# An antibody Fv against a strand edge of obscurin

A glutamine projects from a β-strand of human obscurin, beside a small hydrophobic patch and a stretch of exposed backbone. The starting antibody Fv is modelled across this surface.

Target: GSSAPRFLTRPKAFVVSVGKDATLSCQIVGNPTPQVSWEKDQQPVAAGARFRLAQDGDLYRLTILDLALGDSGQYVCRARNAIGEAFAAVGLQVDAEA

Starting Fv: VH: QVQLQESGPGLVKPSETLSLTCTVSGGSISGSKYLWGWIRQPPGKGLEWIGSIDVRGRTNYNPSLKSRVTISVDTSKNQFSLKMNSMTAADTAVYYCARERRVLDRYIDGEFYYVFDYWGQGTLVTVSS VL: QSALTQPPSVSGAPGQRVAISCTGSSANIGDDAYVHWYQQLPRTAPKLLIYGNDQRPSGVPDRFSGSQSGTSASLVITGLQPEDEADYFCQSGMFPGTPPVFGTGTKVTVL

Predicted structure:
Amino acid sequence: GSSAPRFLTRPKAFVVSVGKDATLSCQIVGNPTPQVSWEKDQQPVAAGARFRLAQDGDLYRLTILDLALGDSGQYVCRARNAIGEAFAAVGLQVDAEA
Amino acid sequence: QVQLQESGPGLVKPSETLSLTCTVSGGSISGSKYLWGWIRQPPGKGLEWIGSIDVRGRTNYNPSLKSRVTISVDTSKNQFSLKMNSMTAADTAVYYCARERRVLDRYIDGEFYYVFDYWGQGTLVTVSS
Amino acid sequence: QSALTQPPSVSGAPGQRVAISCTGSSANIGDDAYVHWYQQLPRTAPKLLIYGNDQRPSGVPDRFSGSQSGTSASLVITGLQPEDEADYFCQSGMFPGTPPVFGTGTKVTVL
């Protein structure tokens, strides 16, 4: 039967040093399989040289390479299918090199 | 020791805007590891988070209140503030400001959470005609 | 957002052990959730008592302890003292992006 998207894991927050990489992930189920997108501070995140999107079954990942201080922010994983939508926030703080 | 103190009017008329200020002493508001929050407690009842702000001005609000809440920070005065529009009798409560401290998880590298580690003494706001 | 469920009151004689439960759904309390506890003495602001499930801030006596398992958390007070008479609130929240959720509160009465 059909079901709205639902997150299986709670959102989390991570702190990572400048110059490292970060991978943000969420686990989402739904029928039909949801379409998933990422936002940073309410702006879409698109795949590119520094931003890699991946899916492995129910796991959806955003990898951010070579972190800068400006990459800090609230990232939102948004899932939508014909039945409904859901979102979860994932926090990323980028600290200066310790 | 960090201390927080709420200030503002204790009486607000229905439909008017509540404006409260929290003054931080004994420490700087500018730390990157802190958030600054507002929580309220109706008399004899439980606690409700209103919203939080970081030193850069980024905010998060309780979805049930978001349409009428604005939180701001003034680092030069070591203060942060709450405005809440369209007050009703249901908004009568003690309003607290609080500091949220970032705490690293003991086991999972890089994972953290916030905790309300210092609270102001609270200020009663009554909404009455 | 639903509050976390706590018993309205618990009581004990001085020296006894009391326990306060805090129950939520897997969205609020689960394997990777963090639960905090606050003590609110009469007519005062809440004060952080336990954070991160089981850690005590400096100055909190070791007779206060916390734990979390499944969708429940527990605050235990051993050697109950008259000054422990207060309201106790649990709190679970995922920041950033997840609102903090407070428990319904438990009044501890010392007999």

All structures and outcomes here are computed, and none has experimental confirmation. Binder residues carry H: or L: for the heavy or light chain, and target residues have no prefix. Numbering is sequential along each chain. Each trial mutates the reference, meaning the best design so far.

## The heavy CDR3 and its neighbours

Trial 1 makes H:Y107R, H:E111V and L:Y34F. Only H:Glu111 has steady contacts, lying against Lys12 and Phe14. The sequence containing these mutations is predicted to bind more loosely and is dropped. The valine keeps the same partners and the other sites gain none, so the contacts don't explain the loss.

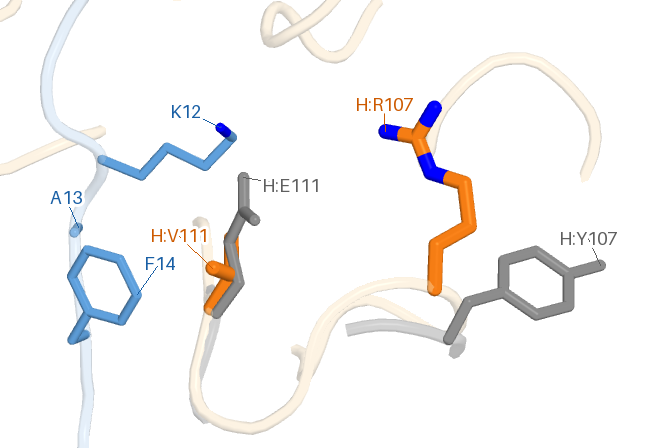
H:E111V and H:Y107R with Lys12, Ala13 and Phe14, showing old side chains in gray, new ones in orange and target residues in blue. Here and below, any dashes link polar atoms that lie close in one sampled model; some don't hold up in repeat predictions, and the text doesn't count them.

Trial 2 combines H:G110N, H:E111V, L:M94D and L:P96I. H:Gly110 pairs backbones with Val15, H:Glu111 meets Lys12 and Phe14, L:Pro96 rests on Ala13, and L:Met94 has no steady partner. In silico, the set should raise affinity, and it becomes the reference.

H:Asn110 adds a hydrogen bond to the Val15 backbone, L:Asp94 grazes Pro11, and L:Ile96 reaches beyond Ala13 to Ala89, Val90 and Gly91. Elsewhere, H:Arg58 gains a salt bridge to Asp41. Isoleucine plausibly covers this shallow surface better than proline, though no mutation can be credited alone.

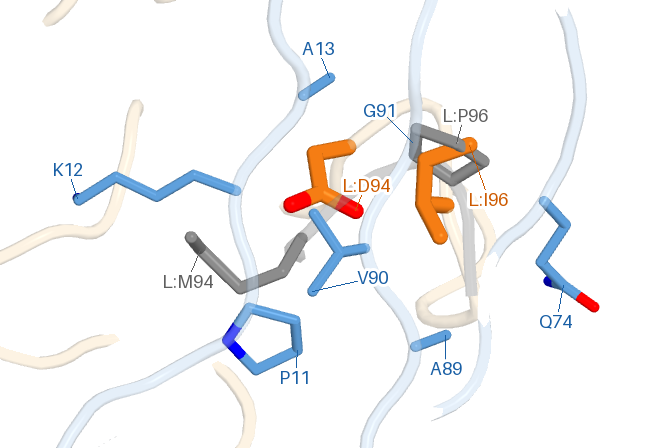
L:P96I and L:M94D with Pro11, Ala13 and Ala89 to Gly91.

Trial 3 introduces H:R102T, H:F112A and H:Y114L. H:Arg102 lies on Val15, hydrogen-bonds to Gln93 and forms a salt bridge with Asp95. H:Phe112 pairs backbones with Ala13 and covers Ala13 to Val15 and Gln93, while H:Tyr114 hydrogen-bonds to Gln93. The mutations render the Fv far less potent at binding in the model and are discarded. No reliable pose emerges, probably because the shorter side chains give up packing and polar bonds together.

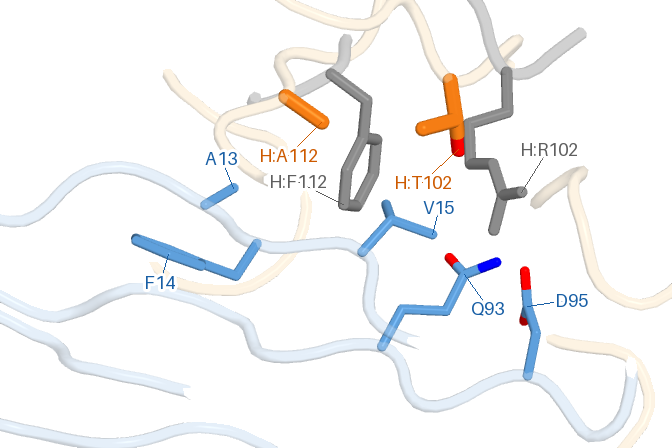
H:F112A and H:R102T with Ala13 to Val15, Gln93 and Asp95.

## The heavy-chain loops and the sheet face

Trial 4 makes H:G31S, H:R58K and L:F95T. Of the old residues, only H:Arg58 engages the target, at Asp41. Relative to the reference, the prediction is that these may render the Fv less potent at binding, so they are dropped. The lysine misses Asp41, L:Asp32 trades its Lys12 salt bridge for a backbone hydrogen bond, and L:Ile96 leaves Gly91. Any of these could contribute.

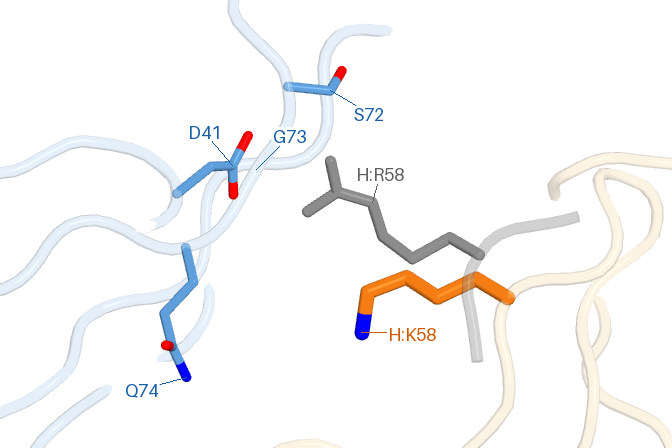
H:R58K with Asp41 and Ser72 to Gln74.

Trial 5 combines H:R58S, H:R102N, H:N110D and H:F112G, whose old partners include Asp41, Asp95, Val15 and Phe14, respectively. This sequence is predicted to bind far more loosely and is set aside. Its placement is uncertain, but losing the aromatic ring and the long arginines is a likely cause.

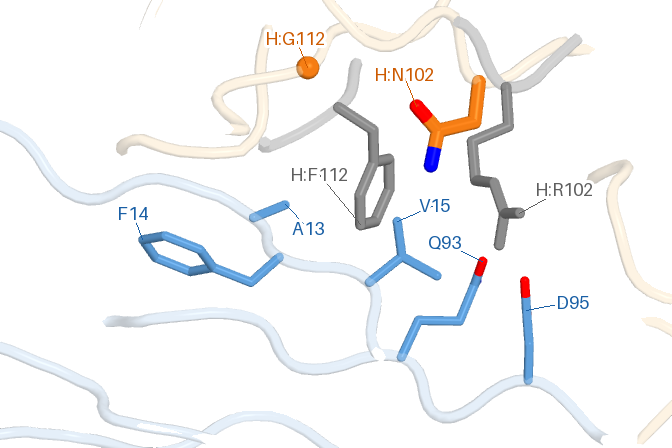
H:F112G and H:R102N laid onto the reference pose, with Ala13 to Val15, Gln93 and Asp95.

Trial 6 tests H:R102M and H:F112L, where the old residues flank Val15 and Gln93, plus L:I96Y, where isoleucine spans Ala13 and Ala89 to Gly91. In silico, these should lower affinity sharply, so the reference stays.

Methionine only brushes Gln93, and leucine keeps the backbone pairing but loses Gln93. The tyrosine reaches Gly73, Gln74 and Gln93, and H:Lys33 picks up Asp95. These new contacts apparently cannot replace those of the arginine and phenylalanine.

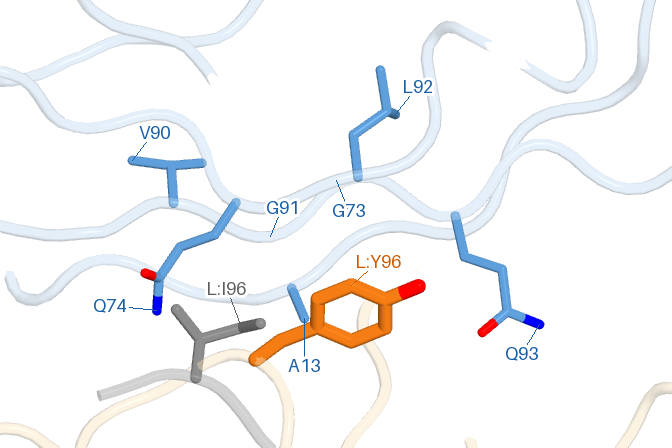
L:I96Y with Ala13, Gly73, Gln74, Gly91 and Gln93.

Trial 7 pairs H:R58K, at the Asp41 salt bridge, with H:R101K and L:P57A, at sites without steady contacts. The mutations render the modelled Fv about as potent at binding as before and are not kept. None of the new residues holds the target, which suggests the Asp41 bridge is dispensable.

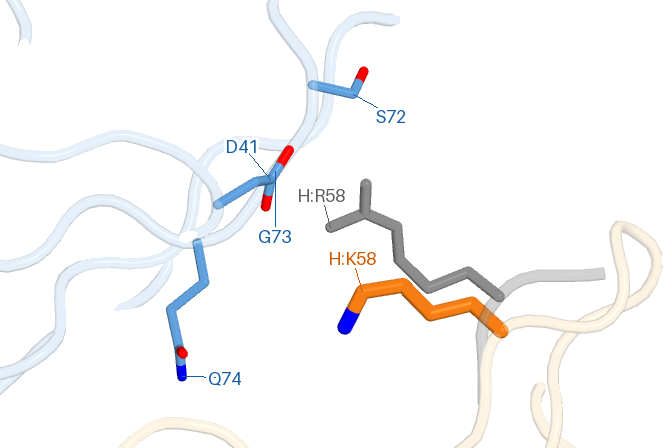
H:R58K with Asp41, Ser72, Gly73 and Gln74.

## The light-chain loops

Trial 8 makes L:A27P, L:D32L, L:D94Y and L:I96T. The L:Ala27 backbone bonds to Arg10, L:Asp32 forms salt bridges with Arg10 and Lys12, L:Asp94 grazes Pro11, and L:Ile96 covers Ala13 and Ala89 to Gly91. By prediction, these may render the Fv far less potent at binding than the reference, which stands. No dependable pose results. Removing acidic residues beside a basic patch could be responsible, as could proline constraining the loop.

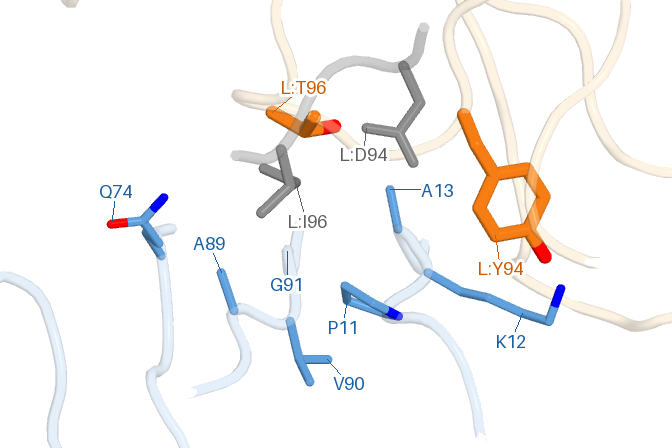
L:I96T and L:D94Y laid onto the reference pose, with Pro11 to Ala13 and Ala89 to Gly91.

Trial 9 introduces H:R101K, L:F95T and L:T98N, all at positions lacking steady contacts. The sequence containing them is predicted to bind more tightly and becomes the reference.

L:Asn98 hydrogen-bonds to the Ala89 backbone, H:Ile108 settles against Lys12, and H:Asn110 against Val15. H:Val111 leaves Phe14, while L:Asp32 stops packing against Arg10 and swaps its Lys12 salt bridge for a backbone hydrogen bond. The reach of the asparagine amide is an attractive explanation, but that mutation is never tested alone.

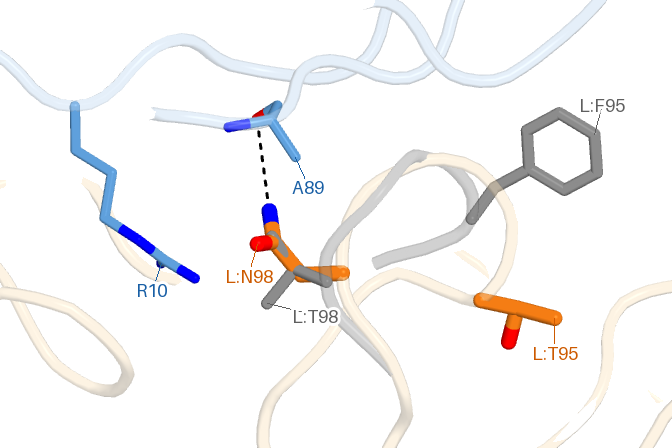
L:T98N and L:F95T with Arg10 and Ala89, the old binder laid onto the new pose.

Trial 10 combines H:L104F, L:A27K, L:N28G and L:G97T. H:Leu104 skims Val15 and L:Asn28 skims Arg10, while L:Ala27 and L:Gly97 make backbone hydrogen bonds to Arg10 and Gln74, respectively. In silico, the set should lower affinity greatly, and it is dropped.

H:Phe104 now presses on Val15, and L:Thr97 on Pro11 and Lys12. However, L:Asn98 loses Ala89 and H:Ile108 loses Lys12. Replacing the glycine at L:97 may disturb the loop's fit despite the added packing.

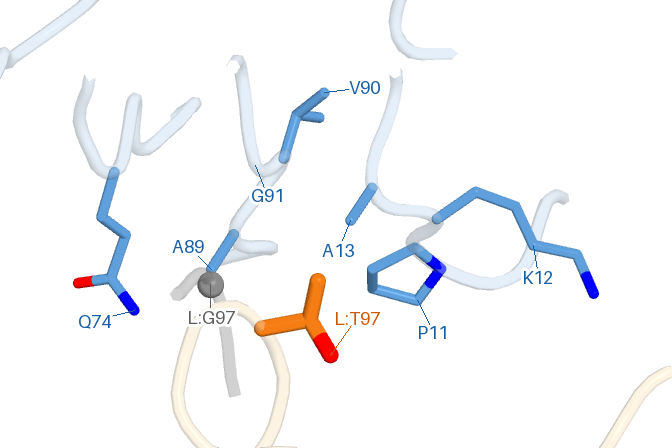
L:G97T with Pro11, Lys12, Gln74 and Ala89.

Trial 11 makes H:Y107D, L:I96F, L:N98T and L:P100E. In this reference, L:Ile96 rests on Gly73 and Gly91, L:Asn98 bonds to Ala89, and the others have no steady partner. The mutations render the Fv less potent at binding in the model and are not kept. Phenylalanine merely grazes Gln74 and threonine loses Ala89, so a poorer light CDR3 fit is the likely cost.

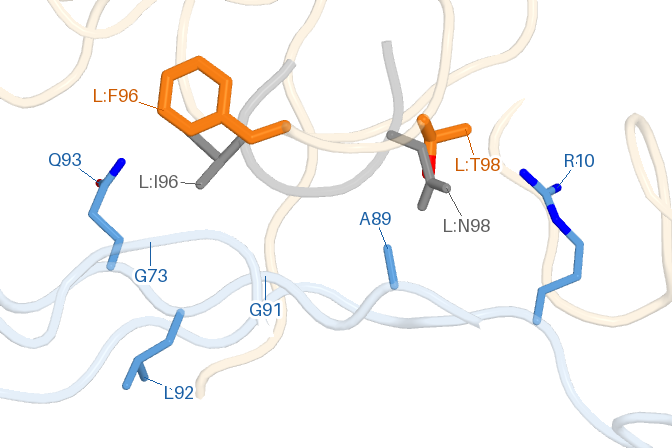
L:I96F and L:N98T with Gly73, Ala89 and Gly91.

Trial 12 tests H:V55Y, L:D94P and L:P100E. Only L:Asp94 has a steady partner, Ala13. The computed result is that these may leave the Fv far less potent at binding than the reference, which is retained. None of the new residues engages the target, and the bonds to Gln74 and Ala89 disappear. Proline may be reshaping the light CDR3.

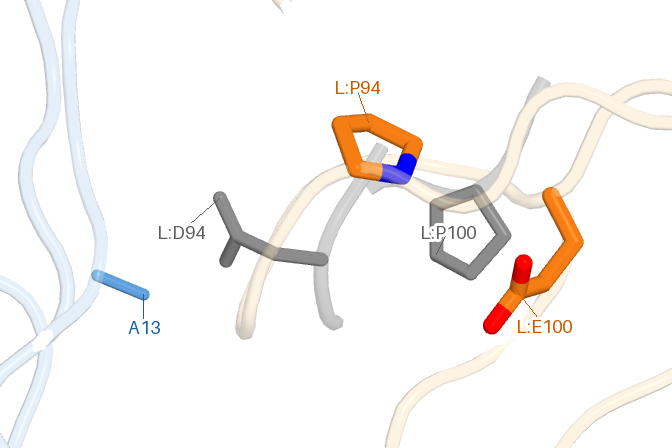
L:D94P and L:P100E with Ala13.

## Both chains along the strand edge

Trial 13 introduces H:I108V, H:Y114A and L:D94Y, replacing residues that touch Lys12, Gln93 and Ala13, respectively. This sequence is predicted to bind much more loosely and is discarded. Without a trustworthy pose, the missing tyrosine hydrogen bond and crowding at L:94 are only candidate causes.

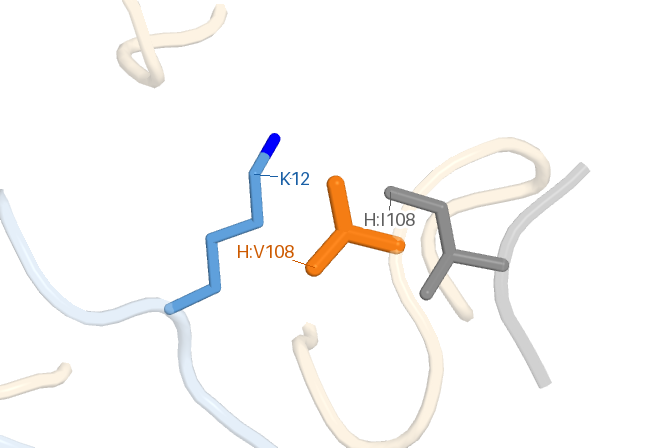
H:I108V laid onto the reference pose, with Lys12.

Trial 14 combines H:L104F, L:A27G, L:D94T and L:I96A. In that order, the old residues skim Val15, bond to Arg10, touch Ala13, and cover Gly73 and Gly91. In silico, these should lower affinity steeply, so the reference holds. The complex cannot be placed reliably, though alanine may be too short to cover the glycines.

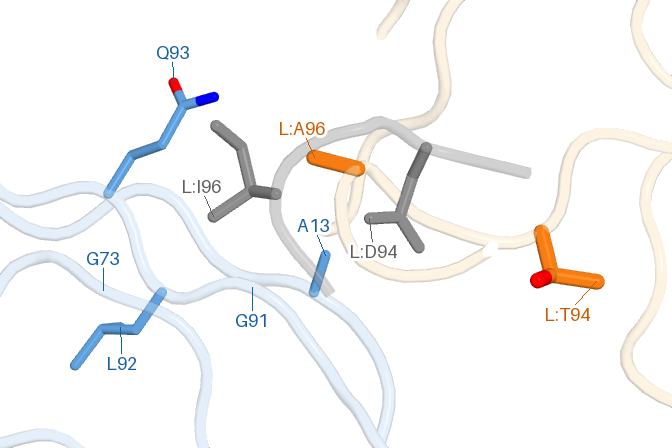
L:I96A and L:D94T with Ala13, Gly73 and Gly91.

Trial 15 makes H:R58S, H:F112Y, L:D32S and L:G97Q. H:Arg58 brushes Ser72, H:Phe112 covers Ala13 to Val15 and Gln93, L:Asp32 bonds to Lys12, and L:Gly97 to Gln74. The mutations render the modelled Fv far less potent at binding and are dropped.

The pose shifts. Tyrosine keeps the phenylalanine's contacts and adds Gly91, and glutamine bonds to the Ala13 and Gly91 backbones. L:Ser32 disengages and L:Asn98 loses Ala89. As in trial 10, a side chain at L:97 may displace the loop.

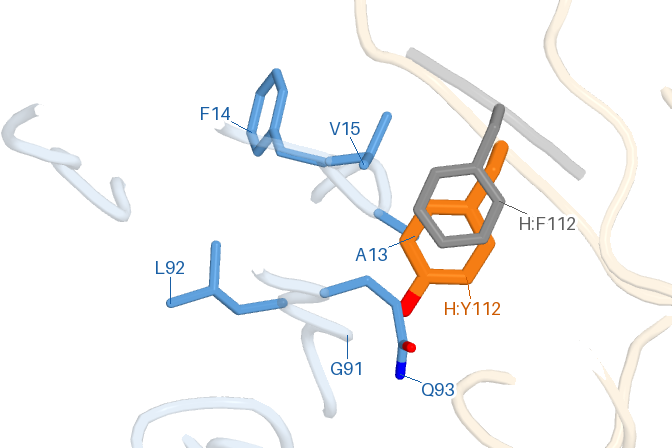
H:F112Y with Ala13 to Val15, Gly91 and Gln93.

Trial 16 tests H:R102F, H:Y114H, L:S26N and L:N98G. H:Arg102 holds Val15, Gln93 and Asp95, H:Tyr114 bonds to Gln93, L:Ser26 grazes Arg10, and L:Asn98 bonds to Ala89. By prediction, these may render the Fv far less potent at binding than the reference, and they are not kept. No convincing pose forms, perhaps because polar anchors on both chains go at once.

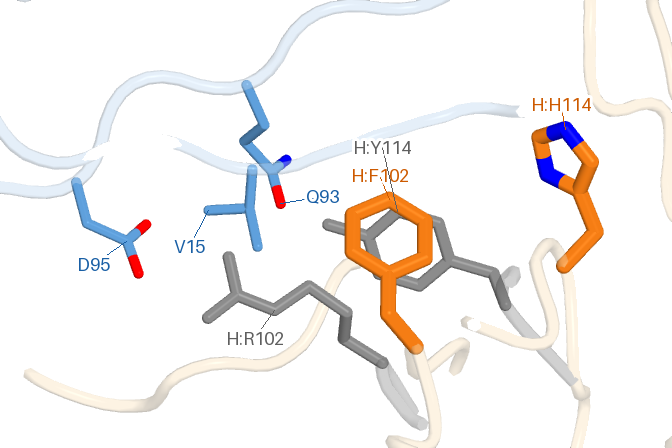
H:R102F and H:Y114H laid onto the reference pose, with Val15, Gln93 and Asp95.

## The whole interface

The best design comes from trial 9 and is predicted to bind far better than the start. It carries H:R101K, H:G110N, H:E111V, L:M94D, L:F95T, L:P96I and L:T98N.

Final Fv: VH: QVQLQESGPGLVKPSETLSLTCTVSGGSISGSKYLWGWIRQPPGKGLEWIGSIDVRGRTNYNPSLKSRVTISVDTSKNQFSLKMNSMTAADTAVYYCAREKRVLDRYIDNVFYYVFDYWGQGTLVTVSS VL: QSALTQPPSVSGAPGQRVAISCTGSSANIGDDAYVHWYQQLPRTAPKLLIYGNDQRPSGVPDRFSGSQSGTSASLVITGLQPEDEADYFCQSGDTIGNPPVFGTGTKVTVL

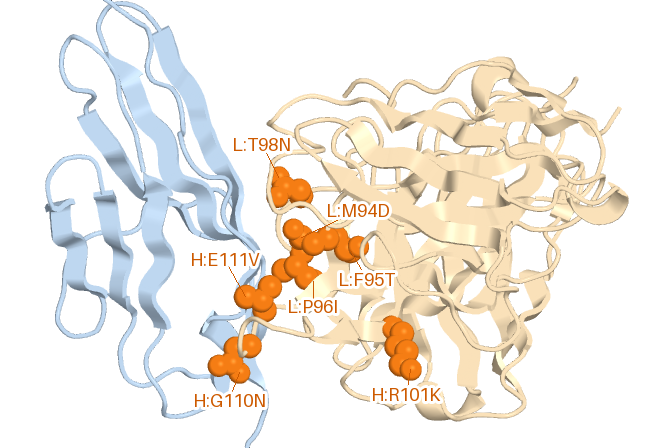
The final complex, with the target pale blue, the binder pale orange and side chains that differ from the start as orange spheres.

Every trial changes several residues, so preferences at single positions are inferences. The predictions favor a heavy CDR3 that pairs backbones with Val15 and Ala13 through H:110 and H:112. They favor phenylalanine at H:112 over the hydrophobic patch, arginine at H:102 to reach Gln93 and Asp95, and tyrosine at H:114 to bond with Gln93.

On the light chain, they favor aspartates at L:32 and L:94 near the basic Arg10 to Lys12 stretch, isoleucine at L:96 over the target's glycines, glycine at L:97, and asparagine at L:98 for the Ala89 backbone. They argue against shrinking the heavy CDR3 anchors, putting proline or tyrosine at L:94, or adding a side chain at L:97, even when it brings extra contacts.